# Fitting a nanobody to Immunity protein 30

A largely helical surface that mixes greasy side chains with charged and amide groups poses a double problem: a binder must cover the hydrocarbon while supplying partners for the polar groups it takes out of water. Such a site lies on Immunity protein 30 from Lachnospiraceae, represented here by what may be a single domain.

Target sequence: MKYYKELTAAIISEDFYLTDEIISKIKTEDDSIEYVTMILTFMENNPDIDYGMPGPIVHYVEKYYQSGYEQLLHESVIRKPTVHTLWMFNRVINGSDKPEKEKYLSSLKEISNNIGNVGVIHI

The binder is a nanobody of 119 residues, numbered sequentially along the chain rather than by an antibody convention.

Starting sequence: QVQLVESGGGLVQPGGSLRLSCAASGFTVSRYSMYWVRQAPGKGPEWLSHMLGLLGIKKYTDSVKGRFTISRDNAKNTLYLQMNSLKPDDTAVYYCVADLGVPPFAYYWGQGTQVTVSS

Predicted starting complex, target first:
């Protein structure tokens, strides 16, 4: 991934303009689903960074809708849910057809139960 | 078909409180992420608060954290914003916004309700 270090530095800085410029270079020169995997893993390990609403990296990964994004995001929220990736997952659920939607809702219920089991309250 | 109707705005003194309502139709509020957004005269939109879809996780921007509370009543299909300790800087039009998901990534906006905080 040609832009891995540049992208991660920009995300950490919370400079959405700089992050969007780097995303534009990625889309033109180095576009790959490997960036989607990297971004999701980064979000898992950095839950307190402000990624925007939705912000440039969410717009980028959502371009892979029906091209592998849904499965990668599903695996991510099972592995290590965060407030931001759960927000992204809800968007996938709402856009999904019935068989996939039922699968995702089941996973979300299980995640919700695990959050309740550790006594964490999100309001 | 999708409609969002805000109410509860008005004139209030600094330090006062208001409760905004957003009555939704054409979709179920409990399933979709919803937002309160305000726009003051001559300024861009400020995304204040977020009710995250099915789990109902709440997020706030720093400028309102601790003073504003987002909530919903699923039986009434209504989103609320409780605004306490109001300041003149809170003067704006307040909009209810619904995010109907991936795709078509459509945001639906209400018509807004005016909040004026003045002596």
């Amino acid at each position: 991934m040609k832009y891995y270090k540049e992208l991660t530095a920009a995300i950490i800085s919370e400079d959405f303009y700089l992050t969007d410029e780097i995303i534009s270079k990625i889309k033109t020169e180095d576009d790959s689903i490997e960036y989607v995997t990297m971004i999701l893993t980064f979000m898992e390990n950095n839950p307190d960074i402000d990624y925007g609403m939705p912000g440039p990296i969410v717009h980028y990964v959502e371009k892979y809708y029906q091209s592998g994004y849904e499965q990668l995001l599903h695996e991510s929220v099972i592995r290590k849910p965060t407030v931001h990736t759960l927000w992204m997952f809800n968007r996938v659920i709402n856009g999904s057809d019935k068989p996939e939607k039922e699968k995702y809702l089941s996973s979300l219920k299980e995640i919700s139960n695990n959050i309740g089991n550790v006594g964490v309250i999100h309001i | 078909q999708v409609q969002l109707v805000e109410s509860g705005g008005g004139l209030v003194q600094p330090g006062g409180s208001l409760r905004l309502s957003c009555a939704a139709s054409g979709f179920t509020v409990s399933r979709y992420s919803m937002y309160w957004v305000r726009q003051a005269p001559g300024k861009g939109p400020e995304w204040l608060s977020h009710m995250l879809g099915l789990l109902g996780i709440k997020k706030y921007t720093d400028s309102v954290k601790g003073r504003f509370t987002i909530s919903r009543d699923n039986a009434k299909n209504t989103l609320y914003l409780q605004m306490n300790s109001l300041k003149p800087d809170d003067t704006a039009v307040y909009y209810c916004v619904a995010d109907l998901g991936v795709p078509p990534f459509a945001y639906y906006w209400g018509q807004g309700t005016q909040v004026t905080v003045s002596s």

All structures and outcomes below are computed predictions, not measurements. Each step makes one or more substitutions in the incumbent, the best design so far, and compares the result with it.

## Around the target's Trp87 and Leu108

The first step is D99N, in CDR3. The binder's Asp99 lies against the target's Arg91 and forms a salt bridge with it. Predicted affinity worsens, and the starting design stays. Asn99 still hydrogen-bonds to Arg91, but the salt bridge and packing are gone. Since the two side chains are nearly the same size, the missing charge is the likely cause.

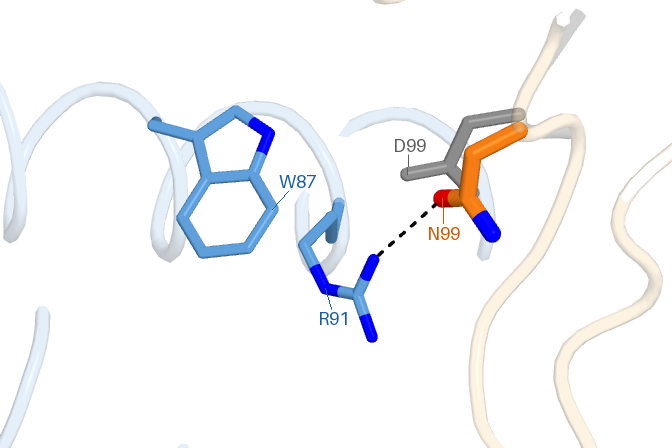
D99N near the target's Trp87 and Arg91, with the old side chain gray, the new one orange and target residues blue. These views use one predicted model apiece and draw its polar contacts as dashes; the description keeps to bonds found in a majority of the models.

S33R replaces a CDR1 serine that only grazes the target's Trp87 and Asn90. Taken on its own, it appears in the model to disfavor binding strongly and is discarded. No reliable pose emerges, so there are no new contacts to read. A long, charged side chain probably cannot fit where serine sits.

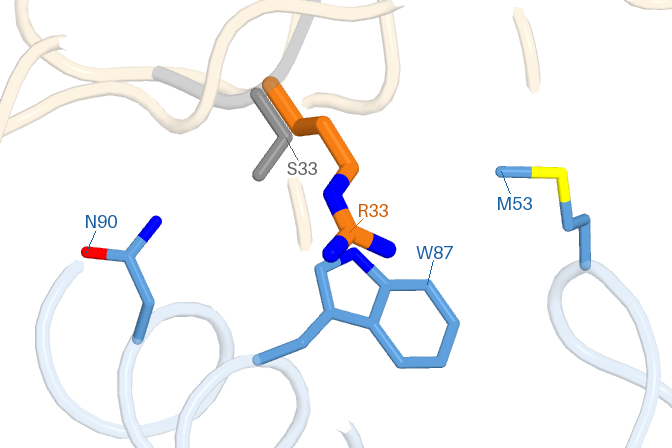
S33R with the target's Met53, Trp87 and Asn90.

L55D changes a CDR2 leucine that rests on the target's Leu86 and Leu108. This variant is predicted to bind far less tightly than the incumbent and cannot be placed with confidence. A carboxylate between leucines would give up its water and find no partner, which plausibly explains the loss.

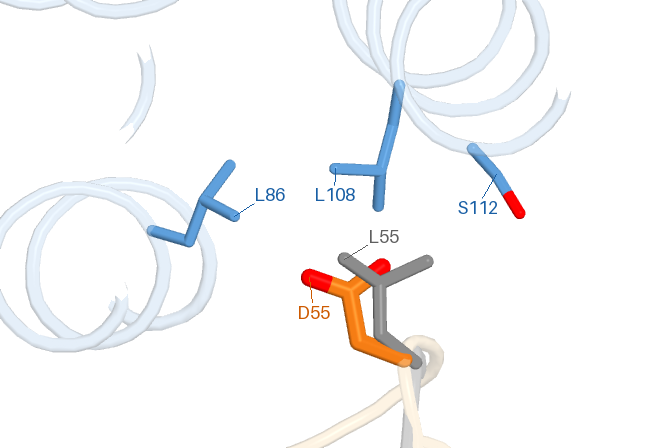
L55D laid onto the earlier design's pose, with the target's Leu86, Leu108 and Ser112.

Next comes L54S. The binder's Leu54 touches the target's Leu108 and makes a backbone hydrogen bond to the target's Asn90. Computed affinity falls sharply, and the starting design remains the incumbent. The pose is again uncertain. Serine could make the same backbone bond, so the loss of hydrophobic bulk is the more likely explanation.

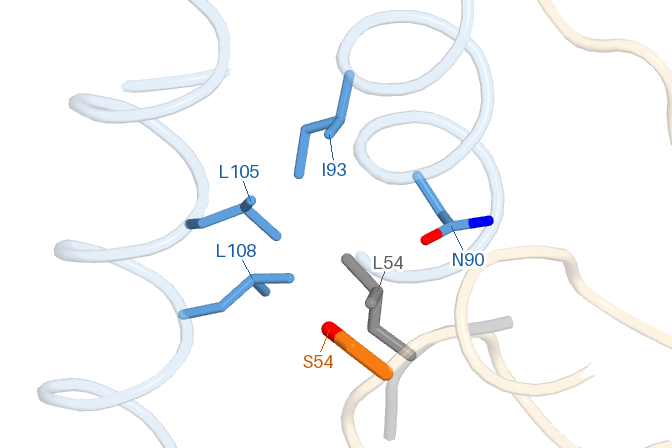
L54S with the target's Asn90, Ile93, Leu105 and Leu108.

## Across the three binding loops

V102P alters a CDR3 valine that contacts the target's Glu62, Tyr65 and Arg91, with a backbone-to-backbone hydrogen bond to the last. In the prediction, the substitution strongly favors binding, and the variant becomes the incumbent.

Pro102 keeps the contact with the target's Tyr65 and trades the others for Asn94 and Gly95. The binder's Pro103 now meets the target's Glu62, and its Phe105 meets the target's Pro54. The target's Asn94 gains a backbone hydrogen bond from the binder's Gly101 and loses one from its Arg31. Proline restricts backbone rotation, so it may hold the loop in a shape that repays the lost bonds.

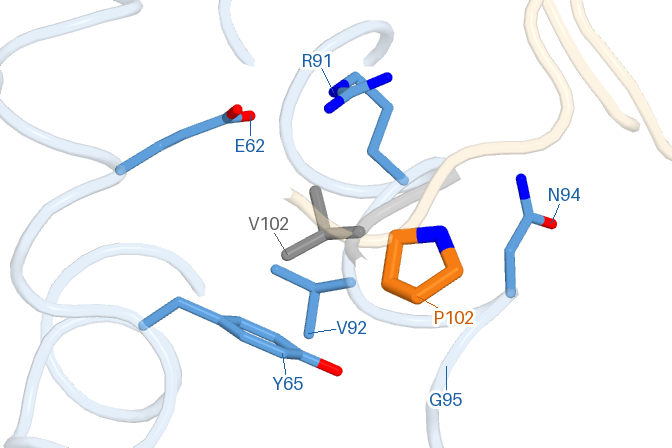
V102P with the target's Glu62, Tyr65, Arg91, Val92, Asn94 and Gly95.

S33N returns to the binder's Ser33, now in faint contact with the target's Trp87. The variant is expected to bind more tightly and takes over as incumbent. Asn33 lies against the target's Trp87 and Asn90 and hydrogen-bonds to the Trp87 backbone. The binder's Trp47, Leu52 and Leu54 gain packing, although its Gly101 and Pro102 let go of the target's Asn94, and its Lys59 leaves the target's Val83. Asparagine seems long enough to reach a polar partner without the crowding suspected for arginine.

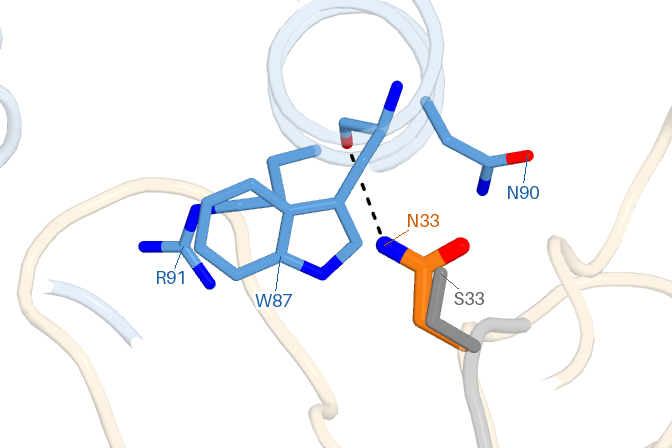
S33N with the target's Trp87, Asn90 and Arg91.

L55R puts a positive charge in place of the binder leucine that covers the target's Leu86 and Leu108. Predicted affinity drops steeply, and the substitution is dropped. No dependable pose is found. With both signs of charge faring badly, the likely requirement here is a nonpolar side chain.

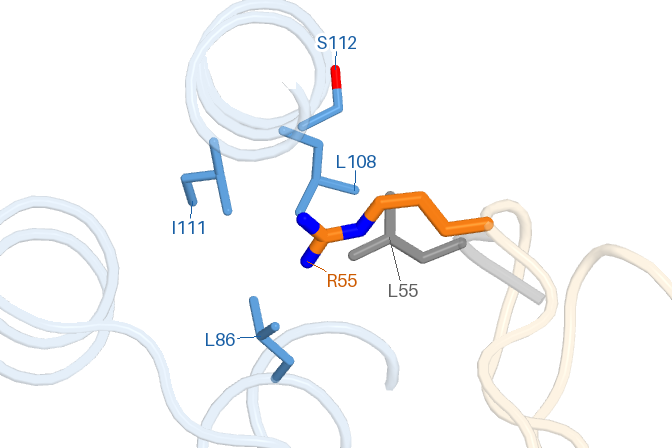
L55R laid onto the earlier design's pose, with the target's Leu86, Leu108, Ile111 and Ser112.

R31Y and N33V are made together in CDR1. The binder's Arg31 currently bonds through its backbone to the target's Asn90 and Asn94, while Asn33 bonds to the backbone of the target's Trp87. The pair appears to disfavor binding strongly in the model and is not kept. Tyr31 retains only the bond to Asn90. Val33 still packs against Trp87 and Asn90, but its side chain cannot hydrogen-bond. The binder's Tyr107 also leaves the target's Pro54. The lost bonds may matter, but neither substitution can be blamed alone.

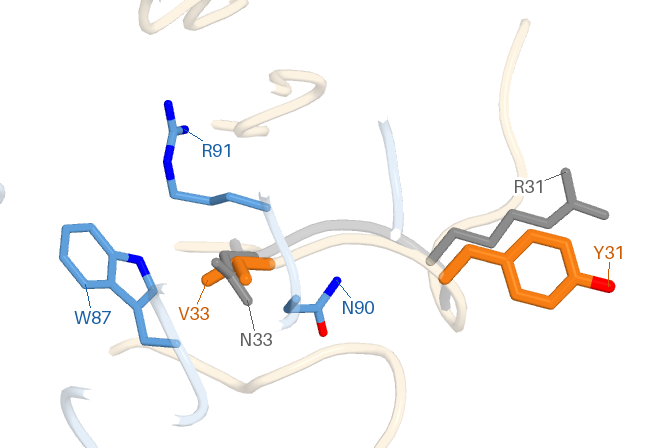
R31Y and N33V with the target's Trp87, Asn90 and Arg91.

## CDR3 and the surface near the target's Tyr65

G101V adds a branched side chain where the binder's glycine just brushes the target's Arg91 and Asn94. The variant is predicted to bind less tightly than the incumbent, which stays. Val101 finds no stable contact. The binder's Tyr35 gains packing on the target's Trp87, but its Pro102, Pro103 and Phe105 lose the target's Tyr65, Glu62 and Pro54, respectively. Glycine may permit a backbone turn that valine resists.

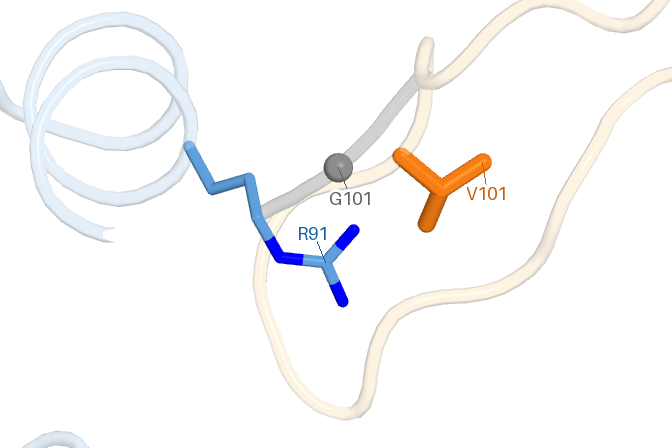
G101V with the target's Arg91.

F105Y adds a hydroxyl to a binder ring nestled among the target's Pro54, Val58, His59, Trp87 and Arg91. Computed affinity worsens, so phenylalanine is retained. Of those partners Tyr105 keeps only His59, although the binder's Tyr35 again settles against Trp87. The hollow probably lacks room or a partner for the hydroxyl, displacing the whole ring.

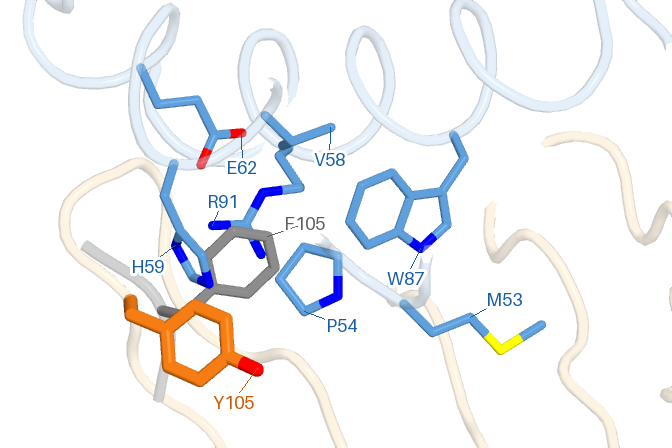
F105Y with the target's Met53, Pro54, Val58, His59, Glu62, Trp87 and Arg91.

G101A and P104V together change two binder residues that scarcely touch the target's Arg91, the glycine also skimming Asn94. The combination appears to disfavor binding in the prediction and is set aside. Ala101 reaches the target's Asn94, while Val104 makes no lasting contact. The binder's Tyr35 and Pro102 gain packing, but its Pro103 loses the target's Glu62 and Tyr65, and its Phe105 loses the target's Pro54. Either substitution could be reshaping the loop.

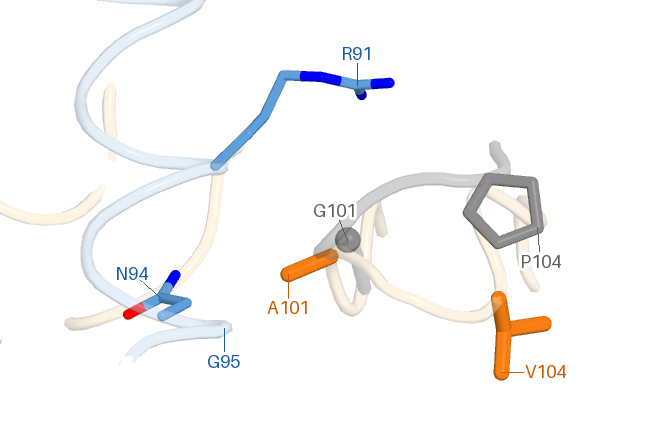
G101A and P104V with the target's Arg91, Asn94 and Gly95.

P102F replaces the binder proline that sits on the target's Tyr65 and Gly95. This variant is expected to bind less tightly, and proline stays. Phe102 spreads across the target's Glu62, Tyr65, Tyr69, Arg91 and Val92. Meanwhile the binder's Pro103 and Phe105 lose the target's Glu62 and Pro54, and its Tyr35 shifts from the target's Met53 to Trp87. As with valine here, broader local contact seems to be worth less than the loop shape that proline supports.

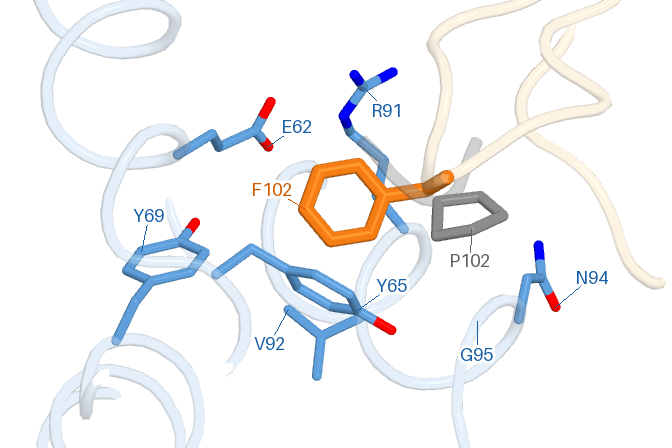
P102F with the target's Glu62, Tyr65, Tyr69, Arg91, Val92, Asn94 and Gly95.

## CDR1, CDR2 and their neighbors

R31H changes the binder residue whose backbone bonds to the target's Asn90 and Asn94. Predicted affinity is about the same, and the incumbent keeps arginine. His31 makes both bonds, suggesting that backbone placement matters more here than charge. This does not establish that the earlier tyrosine is harmless.

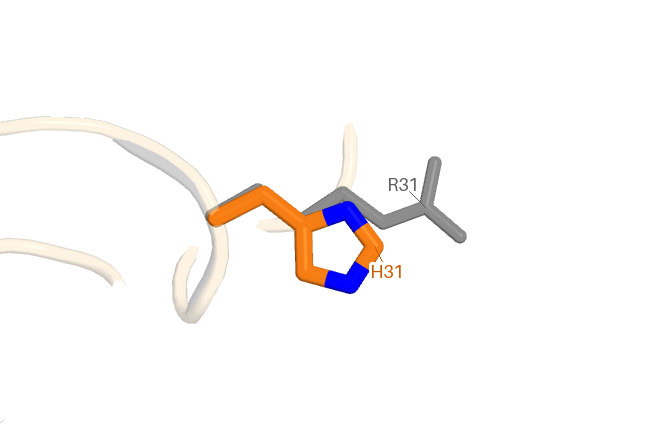
R31H, with no target residue close enough to be drawn.

Y35M and L52I come as a pair. The binder's Tyr35 contacts the target's Met53 and hydrogen-bonds to Trp87, while its Leu52 lies on the target's Leu86 and Trp87. Together the substitutions appear to favor binding in the model, and both enter the incumbent. Met35 hardly reaches Met53, but Ile52 extends its contacts to the target's Val83 and Asn90, and the binder's Lys59 regains Val83. Isoleucine's branching may fit this helix better, or removing the tyrosine may let the surfaces settle. Neither substitution is tested alone.

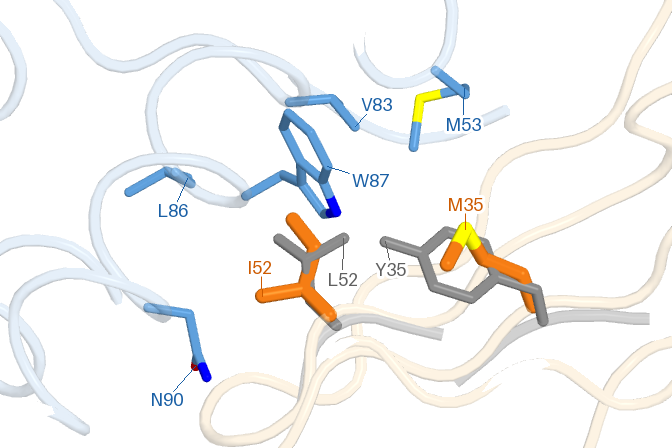
Y35M and L52I with the target's Met53, Val83, Leu86, Trp87 and Asn90.

N33S and L55F are combined next. The binder's Asn33 holds the target's Trp87 and Asn90, and its Leu55 covers the target's Leu86 and Leu108. The variant is predicted to bind less tightly and is not adopted. Ser33 loses the hydrogen bond and most of the contact. Phe55 keeps both leucines and adds the target's Asn90 and Ile115, yet the binder's Ile52 and Leu54 lose packing. Either substitution might account for that loosening.

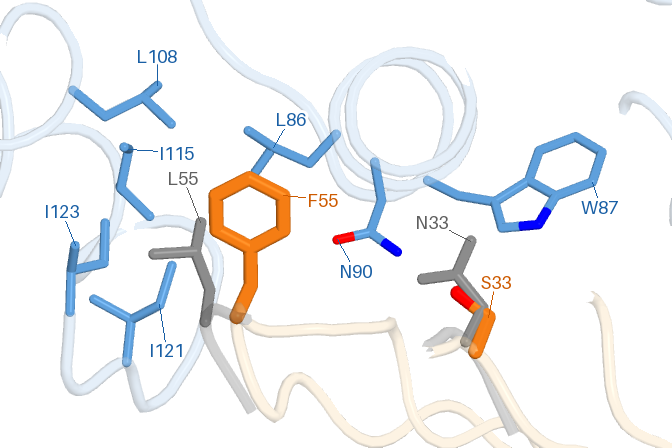
N33S and L55F with the target's Leu86, Trp87, Asn90, Leu108, Ile115, Ile121 and Ile123.

N33S is then made alone, removing the amide that bonds to the backbone of the target's Trp87. Computed affinity worsens, so Asn33 remains. Serine again makes only glancing contact. Although the binder's Pro102 regains the target's Asn94, its Ile52 loses the target's Val83, Leu86 and Asn90. Asn33 therefore seems to help seat CDR2. Its removal could explain the preceding result, leaving the effect of Phe55 unresolved.

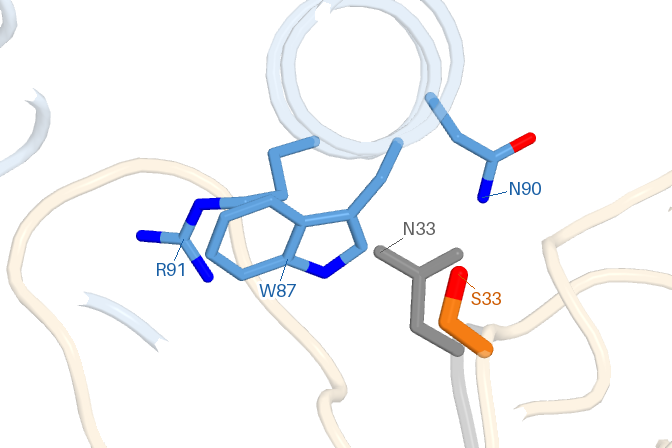
N33S with the target's Trp87, Asn90 and Arg91.

I52W and Y107K change two separate patches. The binder's Ile52 spans the target's Val83, Leu86, Trp87 and Asn90, and its Tyr107 rests on the target's Met53 and Pro54. Together they are predicted to disfavor binding strongly, and the incumbent stands. Trp52 misses Val83, while Lys107 exchanges ring packing for a hydrogen bond to the Met53 backbone. CDR3 gains contacts elsewhere, but the binder's Asn33 loses its hydrogen bond and its Leu55 slips off the target's Leu86. Crowding by tryptophan and loss of the tyrosine ring are both plausible causes.

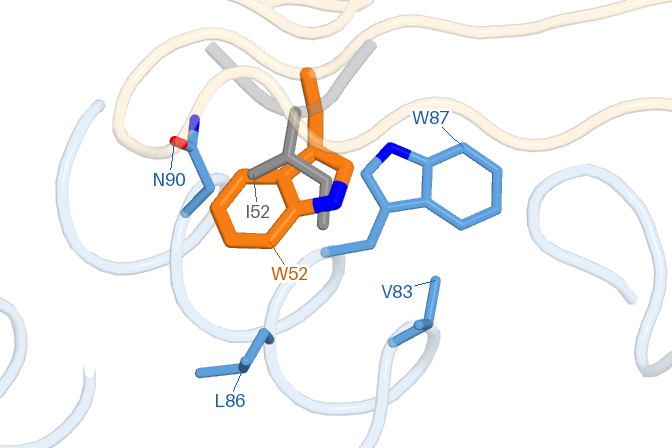
I52W with the target's Val83, Leu86, Trp87 and Asn90.

L55I swaps the binder leucine on the target's Leu86 and Leu108 for its isomer. The variant is expected to bind about as tightly as the incumbent, which is retained. Ile55 keeps Leu108 and trades Leu86 for the target's Ser112. Hydrocarbon character apparently matters more here than exact branching.

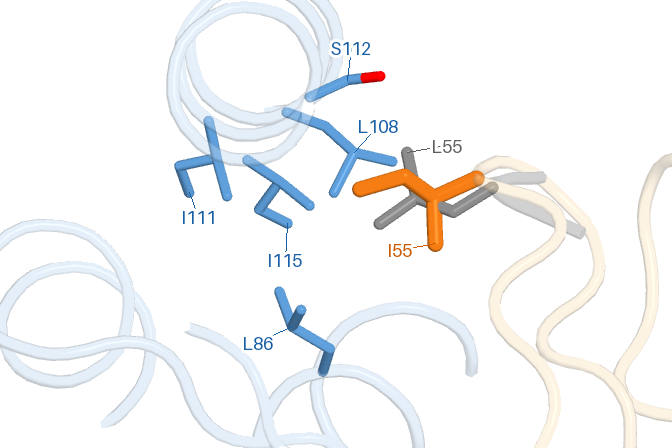
L55I with the target's Leu86, Leu108, Ile111, Ser112 and Ile115.

## What the target asks of a binder

The best design carries S33N, Y35M, L52I and V102P. It has a confidently modelled interface and is predicted to bind far better than the starting nanobody.

Final sequence: QVQLVESGGGLVQPGGSLRLSCAASGFTVSRYNMMWVRQAPGKGPEWLSHMIGLLGIKKYTDSVKGRFTISRDNAKNTLYLQMNSLKPDDTAVYYCVADLGPPPFAYYWGQGTQVTVSS

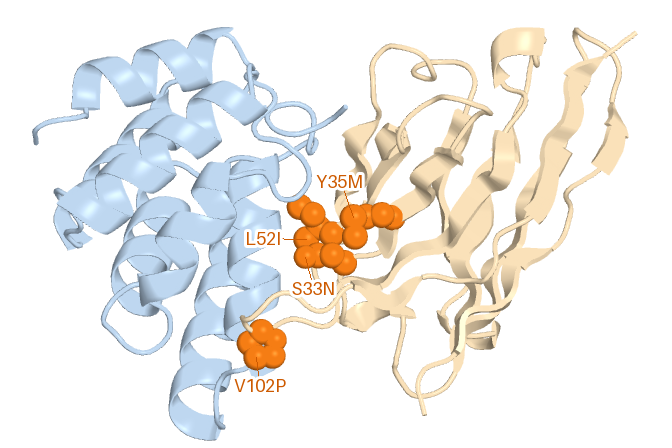
The whole final complex, with the target pale blue, the binder pale orange and the side chains that differ from the start as orange spheres.

Along the target's central helix, the predictions favor well-matched polar groups: the binder's Asp99 opposite the target's Arg91, and its Asn33 reaching the backbone of the target's Trp87. Binder position 31 works through its backbone and accepts arginine or histidine.

Over the target's Val83, Leu86, Ile93 and Leu108, they favor medium-sized aliphatic side chains: isoleucine at binder position 52, supported only in company with Met35, leucine at 54, and leucine or isoleucine at 55. In CDR3 they favor Gly101 and Pro102, which probably shape the loop against the target's Tyr65, and Phe105 in the hollow beside the target's Val58 and Trp87.

The predictions argue against charge at binder position 55, serine at 54, arginine or serine at 33, a neutral amide at 99, a hydroxyl on the ring at 105, and added bulk at 101 or 102. On this surface, a larger side chain can gain contacts of its own while costing its neighbors theirs.